Reviewing an antibody Fv against a STAS/SEC14 domain-containing protein

The site on this STAS/SEC14 domain-containing protein from Flavobacteriaceae poses a mixed chemical problem. Its largely helical surface puts acidic side chains, which are costly to take out of water, close beside nonpolar ones, and a binder has to accommodate both. All the structures and binding effects described here were computed, and none was measured.

Target sequence: MVSTFEFAENVIGVTINSDIDDELMKNLVSMVSERMEEHDKVSLFCELKAGNELSFTAFLRNLGFNVSHRGEFYKIAVVTDESWIKNAFEFKDLIAAADITIYDNENRLEALSWITQ

Starting Fv, heavy and light variable domains: VH: QVQLVQSGAEVKKPGSSVKVSCKASGGTFGRNRVGWVRQAPGQGLEWVGSVWPIFGVANYARKFQGRVTITADKSSNIAYMELTSLRFEDTAVYYCARAQRVESAGGEPSKRKVMAVWGQGTTVTVSS VL: QSALTQPPSASGSPGQSVTISCTGTYNDIGKRNYVSWYQQHAGKVPKLMIFEVSKRLSGVPDRFSGSKSGNTASLTVSGLQAEDEADYYCSSFDTTQFVDVFGGGTKLTVL

Predicted starting complex, target first:
Amino acid sequence: MVSTFEFAENVIGVTINSDIDDELMKNLVSMVSERMEEHDKVSLFCELKAGNELSFTAFLRNLGFNVSHRGEFYKIAVVTDESWIKNAFEFKDLIAAADITIYDNENRLEALSWITQ
Amino acid sequence: QVQLVQSGAEVKKPGSSVKVSCKASGGTFGRNRVGWVRQAPGQGLEWVGSVWPIFGVANYARKFQGRVTITADKSSNIAYMELTSLRFEDTAVYYCARAQRVESAGGEPSKRKVMAVWGQGTTVTVSS
Amino acid sequence: QSALTQPPSASGSPGQSVTISCTGTYNDIGKRNYVSWYQQHAGKVPKLMIFEVSKRLSGVPDRFSGSKSGNTASLTVSGLQAEDEADYYCSSFDTTQFVDVFGGGTKLTVL
Repeated sequence: MVSTFEFAENVIGVTINSDIDDELMKNLVSMVSERMEEHDKVSLFCELKAGNELSFTAFLRNLGFNVSHRGEFYKIAVVTDESWIKNAFEFKDLIAAADITIYDNENRLEALSWITQ
Repeated sequence: QVQLVQSGAEVKKPGSSVKVSCKASGGTFGRNRVGWVRQAPGQGLEWVGSVWPIFGVANYARKFQGRVTITADKSSNIAYMELTSLRFEDTAVYYCARAQRVESAGGEPSKRKVMAVWGQGTTVTVSS
Repeated sequence: QSALTQPPSASGSPGQSVTISCTGTYNDIGKRNYVSWYQQHAGKVPKLMIFEVSKRLSGVPDRFSGSKSGNTASLTVSGLQAEDEADYYCSSFDTTQFVDVFGGGTKLTVL
């Protein structure tokens, strides 16, 4: 299950509570693409409550993988207690390409403060 | 300004496929959504689908789901619409259109990209 | 998928005003200000006239205006002229399905 929310004009909020299958991936990428029609750069606030490492890493790769897409995000906050997020090989490559910060769930409010700055 | 130039007219048999191209000149598609809209003889405009080239994601009208594929090639600045299993009712002029920021009469830029630039249209005729 | 609903035709005499309606839903018209209006003369490609509900594209005569109330958008052509005879289409974007939505078109006749 994935839900979306808005709390600032240039910030996209998503809550991921399941594996990201192809249909959900298409919907998430479409949502980001639509928001980028109003803003040349956006920030992503991503709550990861459940789902597998591969599907989440594929989601982030789809958003920030291509060199031509670098710089289209101001900030990316990932809020999760999932331990694998810190050690994912592909996630480390994405961190180098964008301003990504990972927060534990207890620090959700700090993440909200940081993403809106 | 960007101009959209589409491929030439096509005559096709029922059951076959057509692939229409739409090339951007004087600019790129870049991050801009590209839509495909058709118009059957004597009928109104009908949205077929759109693609966001930056991620390659496309969305289609339900009636075309399963028969249409819309893609964009960032390196060549060409978008494509392929329609398969052609029927007589698919006879239409097919337009591509690119979303872009536009300027109001008062000089204020749009907050959102709008389908402002249209190709010349490609006539697809399905006949036996 | 839902189309936007427009009257199939409208008419007026030169110098009069004509209003064309475009009815949709909360998710395509009501929630956001994404309504556009296109003019299409016979044999020509569609031409953007109005965007973001009420904003006139640069170069479009000020006798063309747009508005919306709830889930219904309106295009008003005042001071009607013979060259305004054309088909008019509204469009918007459905934010839940991420699709463009067009009206069926209105044939405007100048009497």

Numbering runs sequentially along each chain and follows no antibody scheme. Binder residues are marked heavy or light.

The first mutant changed F to Q at heavy position 55, in CDR-H2, where the ring lay against target V29, V32, M36, L63 and H69. Its predicted affinity was similar to that of the starting design, which was kept. Of those contacts, the glutamine retained only target V29. Heavy I54 lost target E72, while heavy W52 gained target E34. The contacts did not explain why giving up so much packing cost so little.

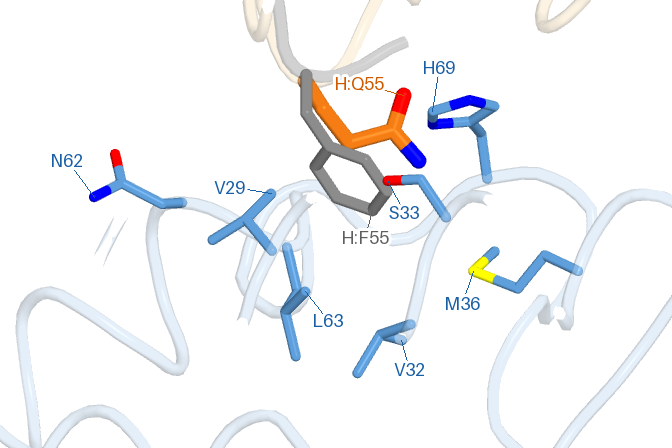
F to Q at heavy position 55 near target V29, M36 and L63, with the old side chain gray, the new one orange and target residues blue. Each close-up shows one of several predicted models, with close polar atoms joined by dashes; some don't hold up in repeat predictions, and the text doesn't count them.

The next edit was F to G at light position 98, a CDR-L3 residue resting on target S30, M31 and E34. Next to the starting design, this mutant was predicted to bind far worse. It could not be placed reliably on the target, so its contacts were unknown. Removing the side chain probably left that part of the helix uncovered, and glycine may also have loosened the loop.

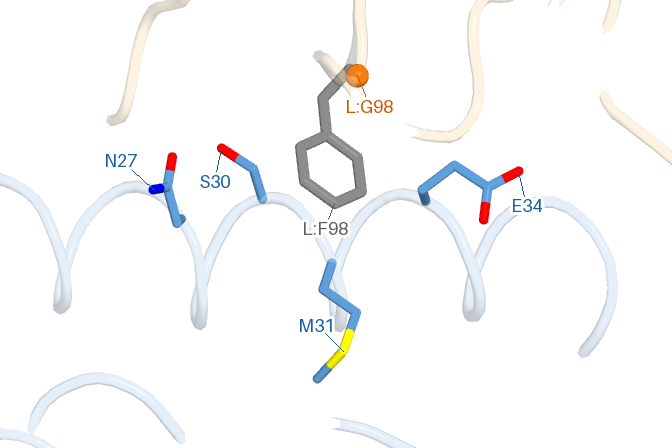
F to G at light position 98, overlaid on the earlier design's pose beside target N27, S30, M31 and E34.

One mutant combined W to Y at heavy position 52 with K to N at light position 31. The tryptophan touched target S33 and hydrogen-bonded to E37, whereas the lysine had no lasting contact. The pair was computed to be on par with the starting design and was not kept. The tyrosine lay against target S33, E34 and E37 and hydrogen-bonded to E34, and the asparagine found no partner. One hydrogen-bonding aromatic apparently stood in for another.

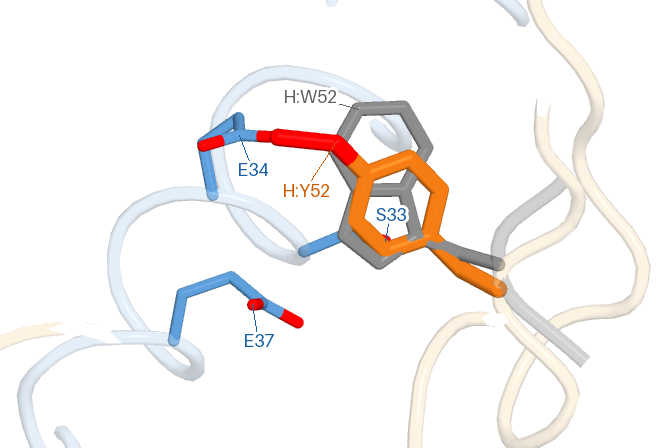
W to Y at heavy position 52, with target S33, E34 and E37.

In CDR-H3, Q to E at heavy position 100 replaced a residue that made no consistent contact with the target. The edit helped predicted binding, and this mutant became the best design so far. The glutamate also stayed off the target, while heavy W52 gained packing against target E34 and heavy K113 lost its packing against E37. An indirect effect on loop shape was possible, but the contacts gave no clear reason.

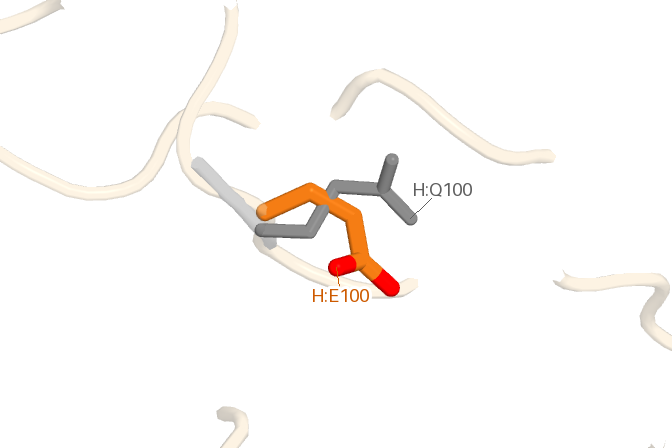
Q to E at heavy position 100, with no target residue near enough to draw.

With heavy E100 carried forward, the next edit was K to R at heavy position 113, whose backbone hydrogen-bonded to that of target E37. Modelled affinity was lower than for the best design so far. The arginine formed a salt bridge with target D40 and a hydrogen bond to the M36 backbone, but the original backbone bond disappeared, as did the contact of heavy W52 with target E34. Reaching the new partners may have pulled the loop out of position.

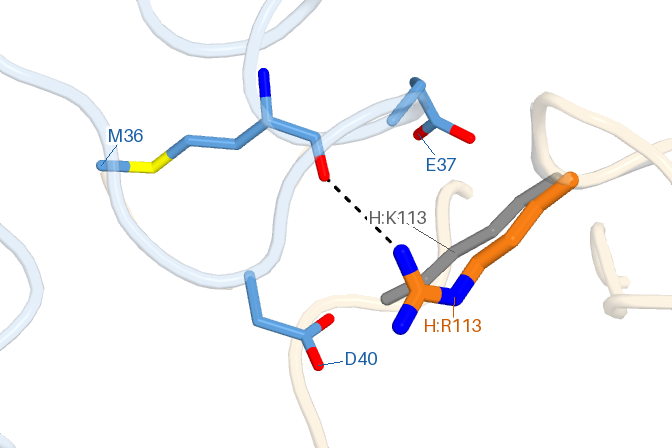
K to R at heavy position 113, with target M36, E37 and D40.

R to Y at heavy position 31 was then paired with N to Q at heavy position 59. The arginine had a salt bridge to target E72 and a hydrogen bond to the D40 backbone, and the asparagine hydrogen-bonded to target S30. Compared with the best design so far, the mutant was expected to bind far worse. No dependable model of the complex emerged. The lost charge, the longer amide or both could have been responsible.

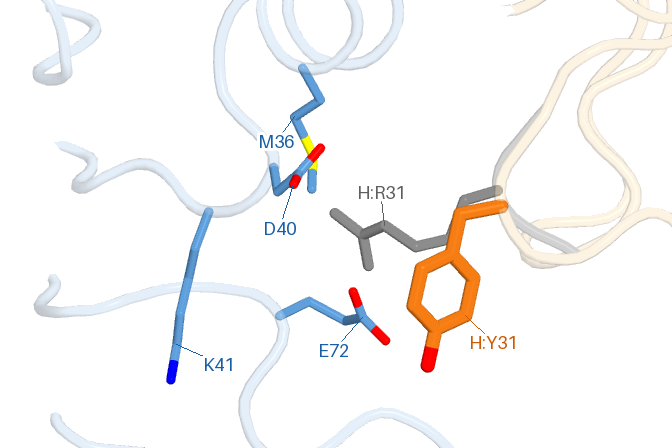
R to Y at heavy position 31, overlaid on the earlier design's pose beside target M36, D40, K41 and E72.

Another mutant carried R to Y at heavy position 101 and Y to H at light position 34. The arginine paired with target D40 and hydrogen-bonded to the backbone of E37 and E38, while light Y34 hydrogen-bonded to target E34 and E38. This was likely a poorer binder than the best design so far, according to the prediction. Heavy Y101 kept only the bond to target E37, and light H34 merely grazed E34 and E38, although heavy F55 gained target V67. Weaker engagement of the acidic patch was a plausible cause, with neither edit isolated.

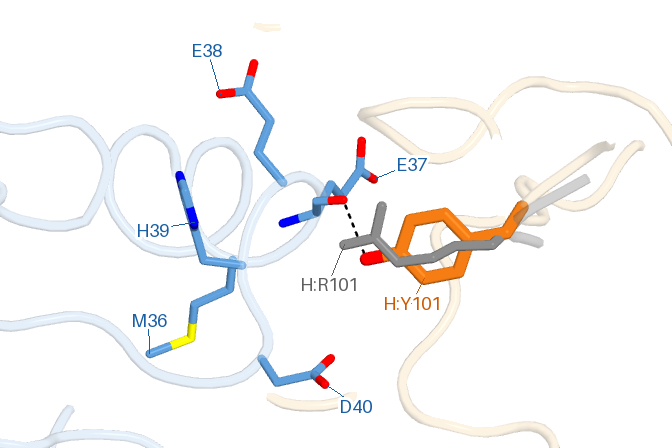
R to Y at heavy position 101, with target residues M36 through D40.

S to T at heavy position 104 altered a CDR-H3 residue with no stable target contact. The edit was neutral for predicted binding and was left behind. The threonine likewise made no lasting contact, which may be why its extra methyl group was tolerated. Heavy R101 lost its salt bridge to target D40 without an evident penalty.

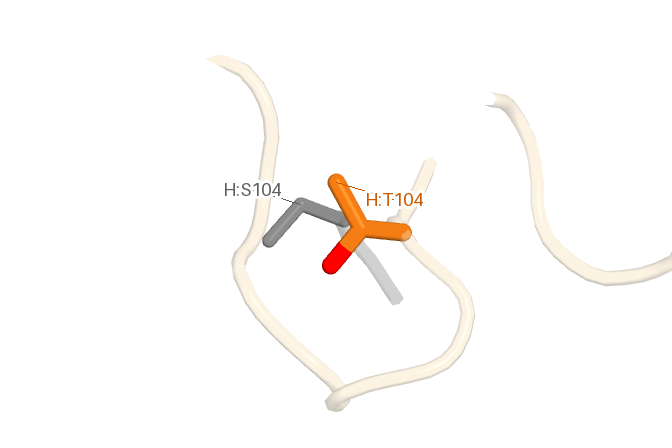
S to T at heavy position 104, with no target residue within drawing range.

F to M at light position 98 replaced the ring that, in the best design so far, covered target N27, S30, M31 and E34. Predicted affinity was far lower, and the mutant's placement was too uncertain to read contacts from. Taken with the glycine result, this suggested that a flexible nonpolar chain was not enough and that the helix needed the broad, rigid face of the ring.

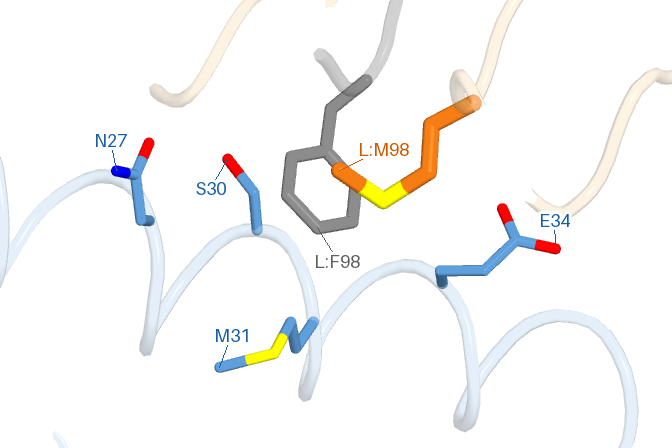
F to M at light position 98, with target N27, S30, M31 and E34.

In CDR-H2, V to T at heavy position 57 changed a side chain that sat against target V29. Next to the best design so far, the mutant bound worse in the model. The threonine touched target V29 and S30, and contacts appeared elsewhere, including a hydrogen bond from heavy N59 to target K26. However, heavy W52 lost target E34, heavy F55 lost target F73, and light R32 lost its salt bridge to target E6. A hydroxyl probably suited the nonpolar neighbor less well than a methyl had.

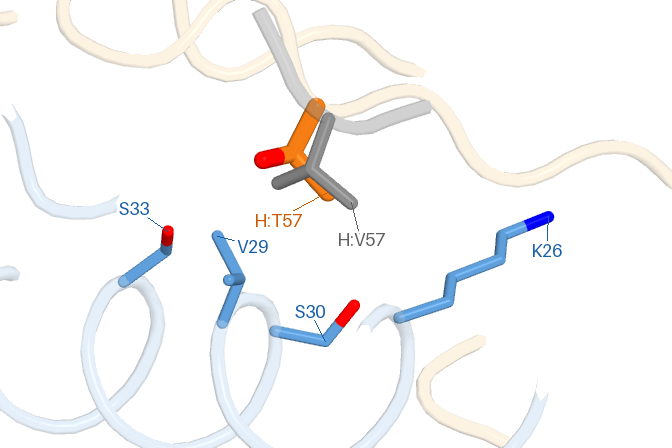
V to T at heavy position 57, with target K26, V29, S30 and S33.

V to I at heavy position 57 enlarged the same side chain beside target V29. It was predicted to make a poorer binder than the best design so far. The isoleucine reached target K26 as well as V29, and heavy K113 gained packing against target E37, but heavy W52 and F55 lost the same contacts as before. With a more polar and a larger replacement both falling short, the position seemed to depend on valine's size as well as its nonpolar character.

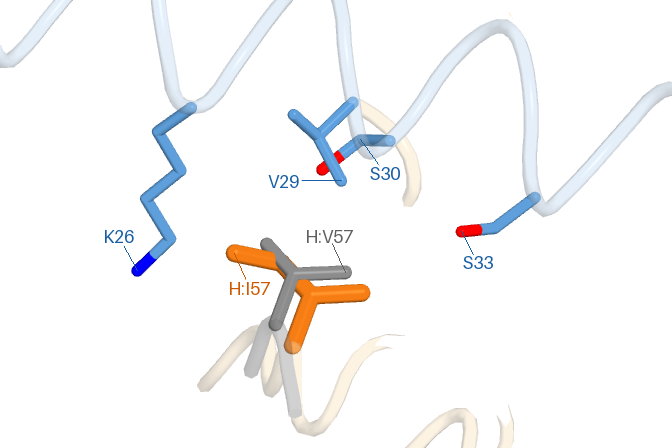
V to I at heavy position 57, with target K26, V29, S30 and S33.

V to I at heavy position 57 was also combined with R to S at heavy position 101. The valine touched target V29, and the arginine held target D40 and the backbone of E37 and E38. Together the edits greatly hindered computed binding, leaving no trustworthy pose. Since isoleucine alone had done less harm, losing the arginine probably added to the damage, as serine has neither its reach nor its charge.

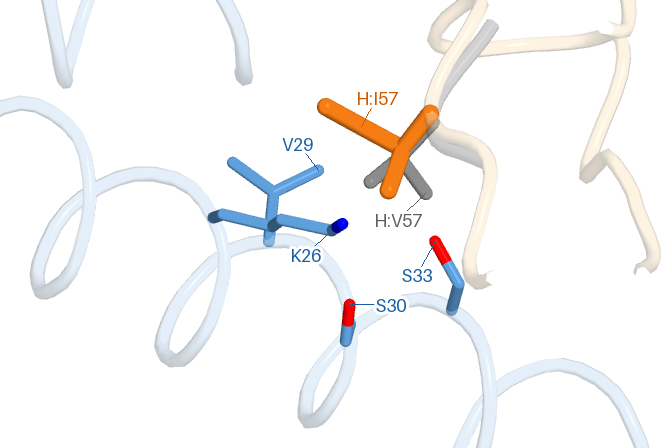
V to I at heavy position 57 in the double mutant, with target K26, V29, S30 and S33.

F to R at light position 93, in CDR-L3, replaced a ring that leaned on target E34. Predicted affinity was higher, and this mutant became the best design so far. The arginine preserved the packing and added a salt bridge to target E34. Among other shifts, heavy R112 gained a salt bridge to target E38 and heavy W52 reached target S30, while light R32 lost target E6 and heavy F55 lost target F73. A long cationic side chain likely suited the glutamate better because it could both cover it and offset its charge.

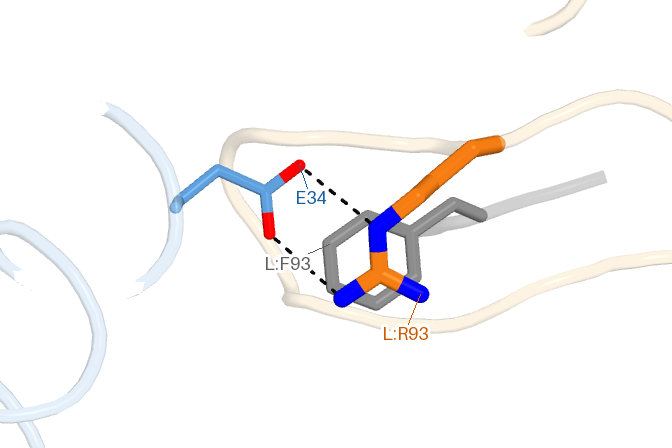
F to R at light position 93, with target E34.

On the design carrying heavy E100 and light R93, N to G at heavy position 32 came with E to K at heavy position 103. Neither original residue touched the target consistently. The mutant was predicted to bind better than the best design so far and took its place. The glycine just brushed target E37, the lysine had no regular partner, and heavy R33 gained a backbone hydrogen bond to target E37. Glycine may have let CDR-H1 settle closer, or the charge reversal may have favored the acidic surface from a distance. The edits were not tested separately.

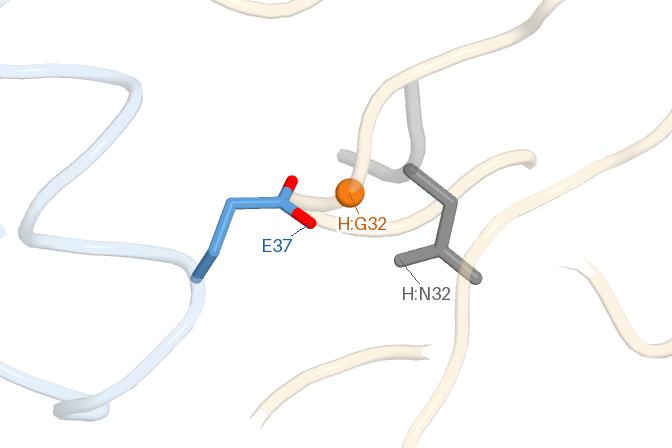
N to G at heavy position 32, with target E37.

R to F at heavy position 33 was tried with F to Y at heavy position 55. The arginine held target E37 through a salt bridge and a backbone hydrogen bond, and heavy F55 lay on target V29, S33, M36 and L63. The result was a far poorer predicted binder than the best design so far, with no credible placement on the target. Removing a partner of target E37 and bringing a hydroxyl to a mostly nonpolar patch were both possible causes.

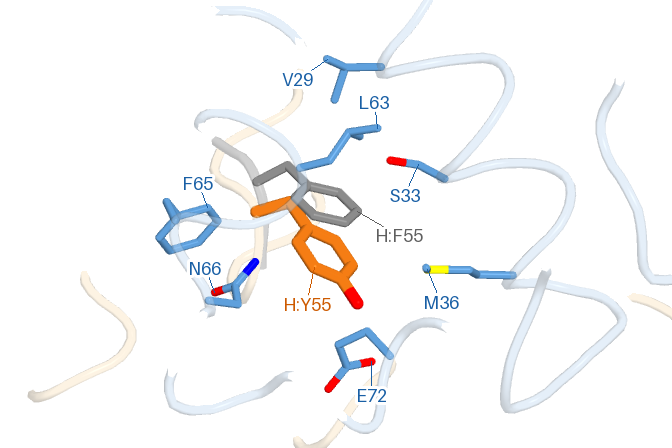
F to Y at heavy position 55, overlaid on the earlier design's pose near target V29, S33, M36 and L63.

K to R at heavy position 113 was tested again, now in a design where the lysine both rested against target E37 and shared a backbone hydrogen bond with it. The edit was neutral for modelled binding, so lysine stayed. The arginine again reached target D40 and the M36 backbone, this time keeping the E37 contacts, while heavy R112 lost its salt bridge to target E37. Preserving the backbone bond may have avoided the earlier penalty, but in neither setting did the added salt bridge bring a net gain.

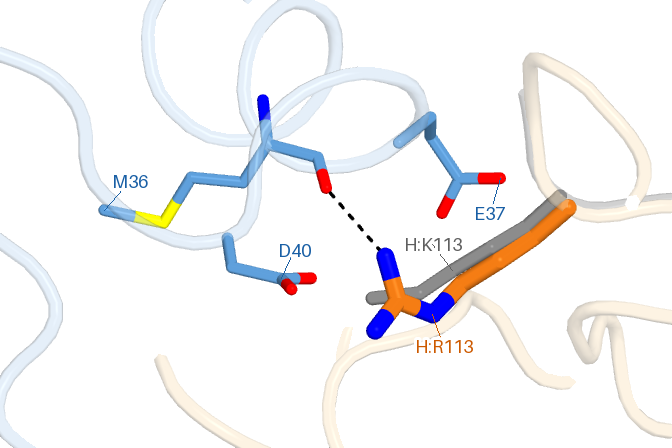
K to R at heavy position 113 in the later design, with target M36, E37 and D40.

The best design overall carried N to G at heavy position 32, Q to E at heavy position 100, E to K at heavy position 103 and F to R at light position 93. It was predicted to bind far better than the start, with moderate confidence in the modelled interface.

Final sequence: VH: QVQLVQSGAEVKKPGSSVKVSCKASGGTFGRGRVGWVRQAPGQGLEWVGSVWPIFGVANYARKFQGRVTITADKSSNIAYMELTSLRFEDTAVYYCARAERVKSAGGEPSKRKVMAVWGQGTTVTVSS VL: QSALTQPPSASGSPGQSVTISCTGTYNDIGKRNYVSWYQQHAGKVPKLMIFEVSKRLSGVPDRFSGSKSGNTASLTVSGLQAEDEADYYCSSRDTTQFVDVFGGGTKLTVL

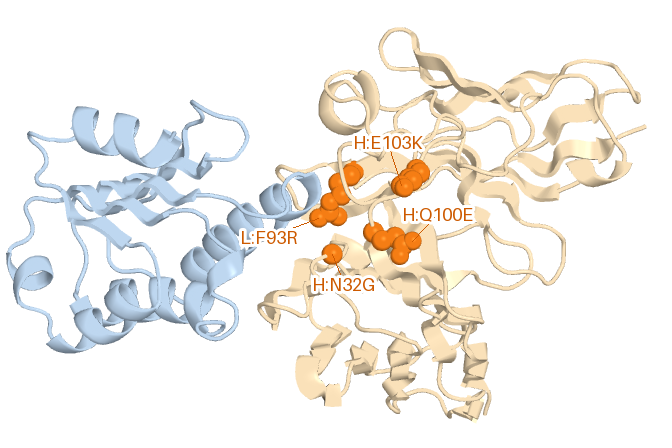
The whole final complex, with the target pale blue, the binder pale orange and the side chains that differ from the start as orange spheres.

The predictions favored long, positively charged side chains facing the target's acids: light R93 at E34, heavy R33 at E37, heavy R101 at D40, heavy R31 at E72, and heavy R112 across E34, E37 and E38. Hydrogen bonds supported them, from light Y34 to target E38, heavy N59 to target S30, and the heavy K113 backbone to target E37. Net charge was not the whole explanation, since the off-interface heavy E100 was favored, as was the pairing of heavy G32 and K103.

For packing, the predictions favored phenylalanine at light 98 over target S30, M31 and E34, and valine at heavy 57 against target V29. Heavy 52 appeared to accept tryptophan or tyrosine, and heavy 55 tolerated glutamine. They argued against shrinking light 98 or making it flexible, and against making heavy 57 larger or more polar. They also disfavored every mutant that gave up arginine at heavy 31, 33 or 101, although each of those carried a second edit.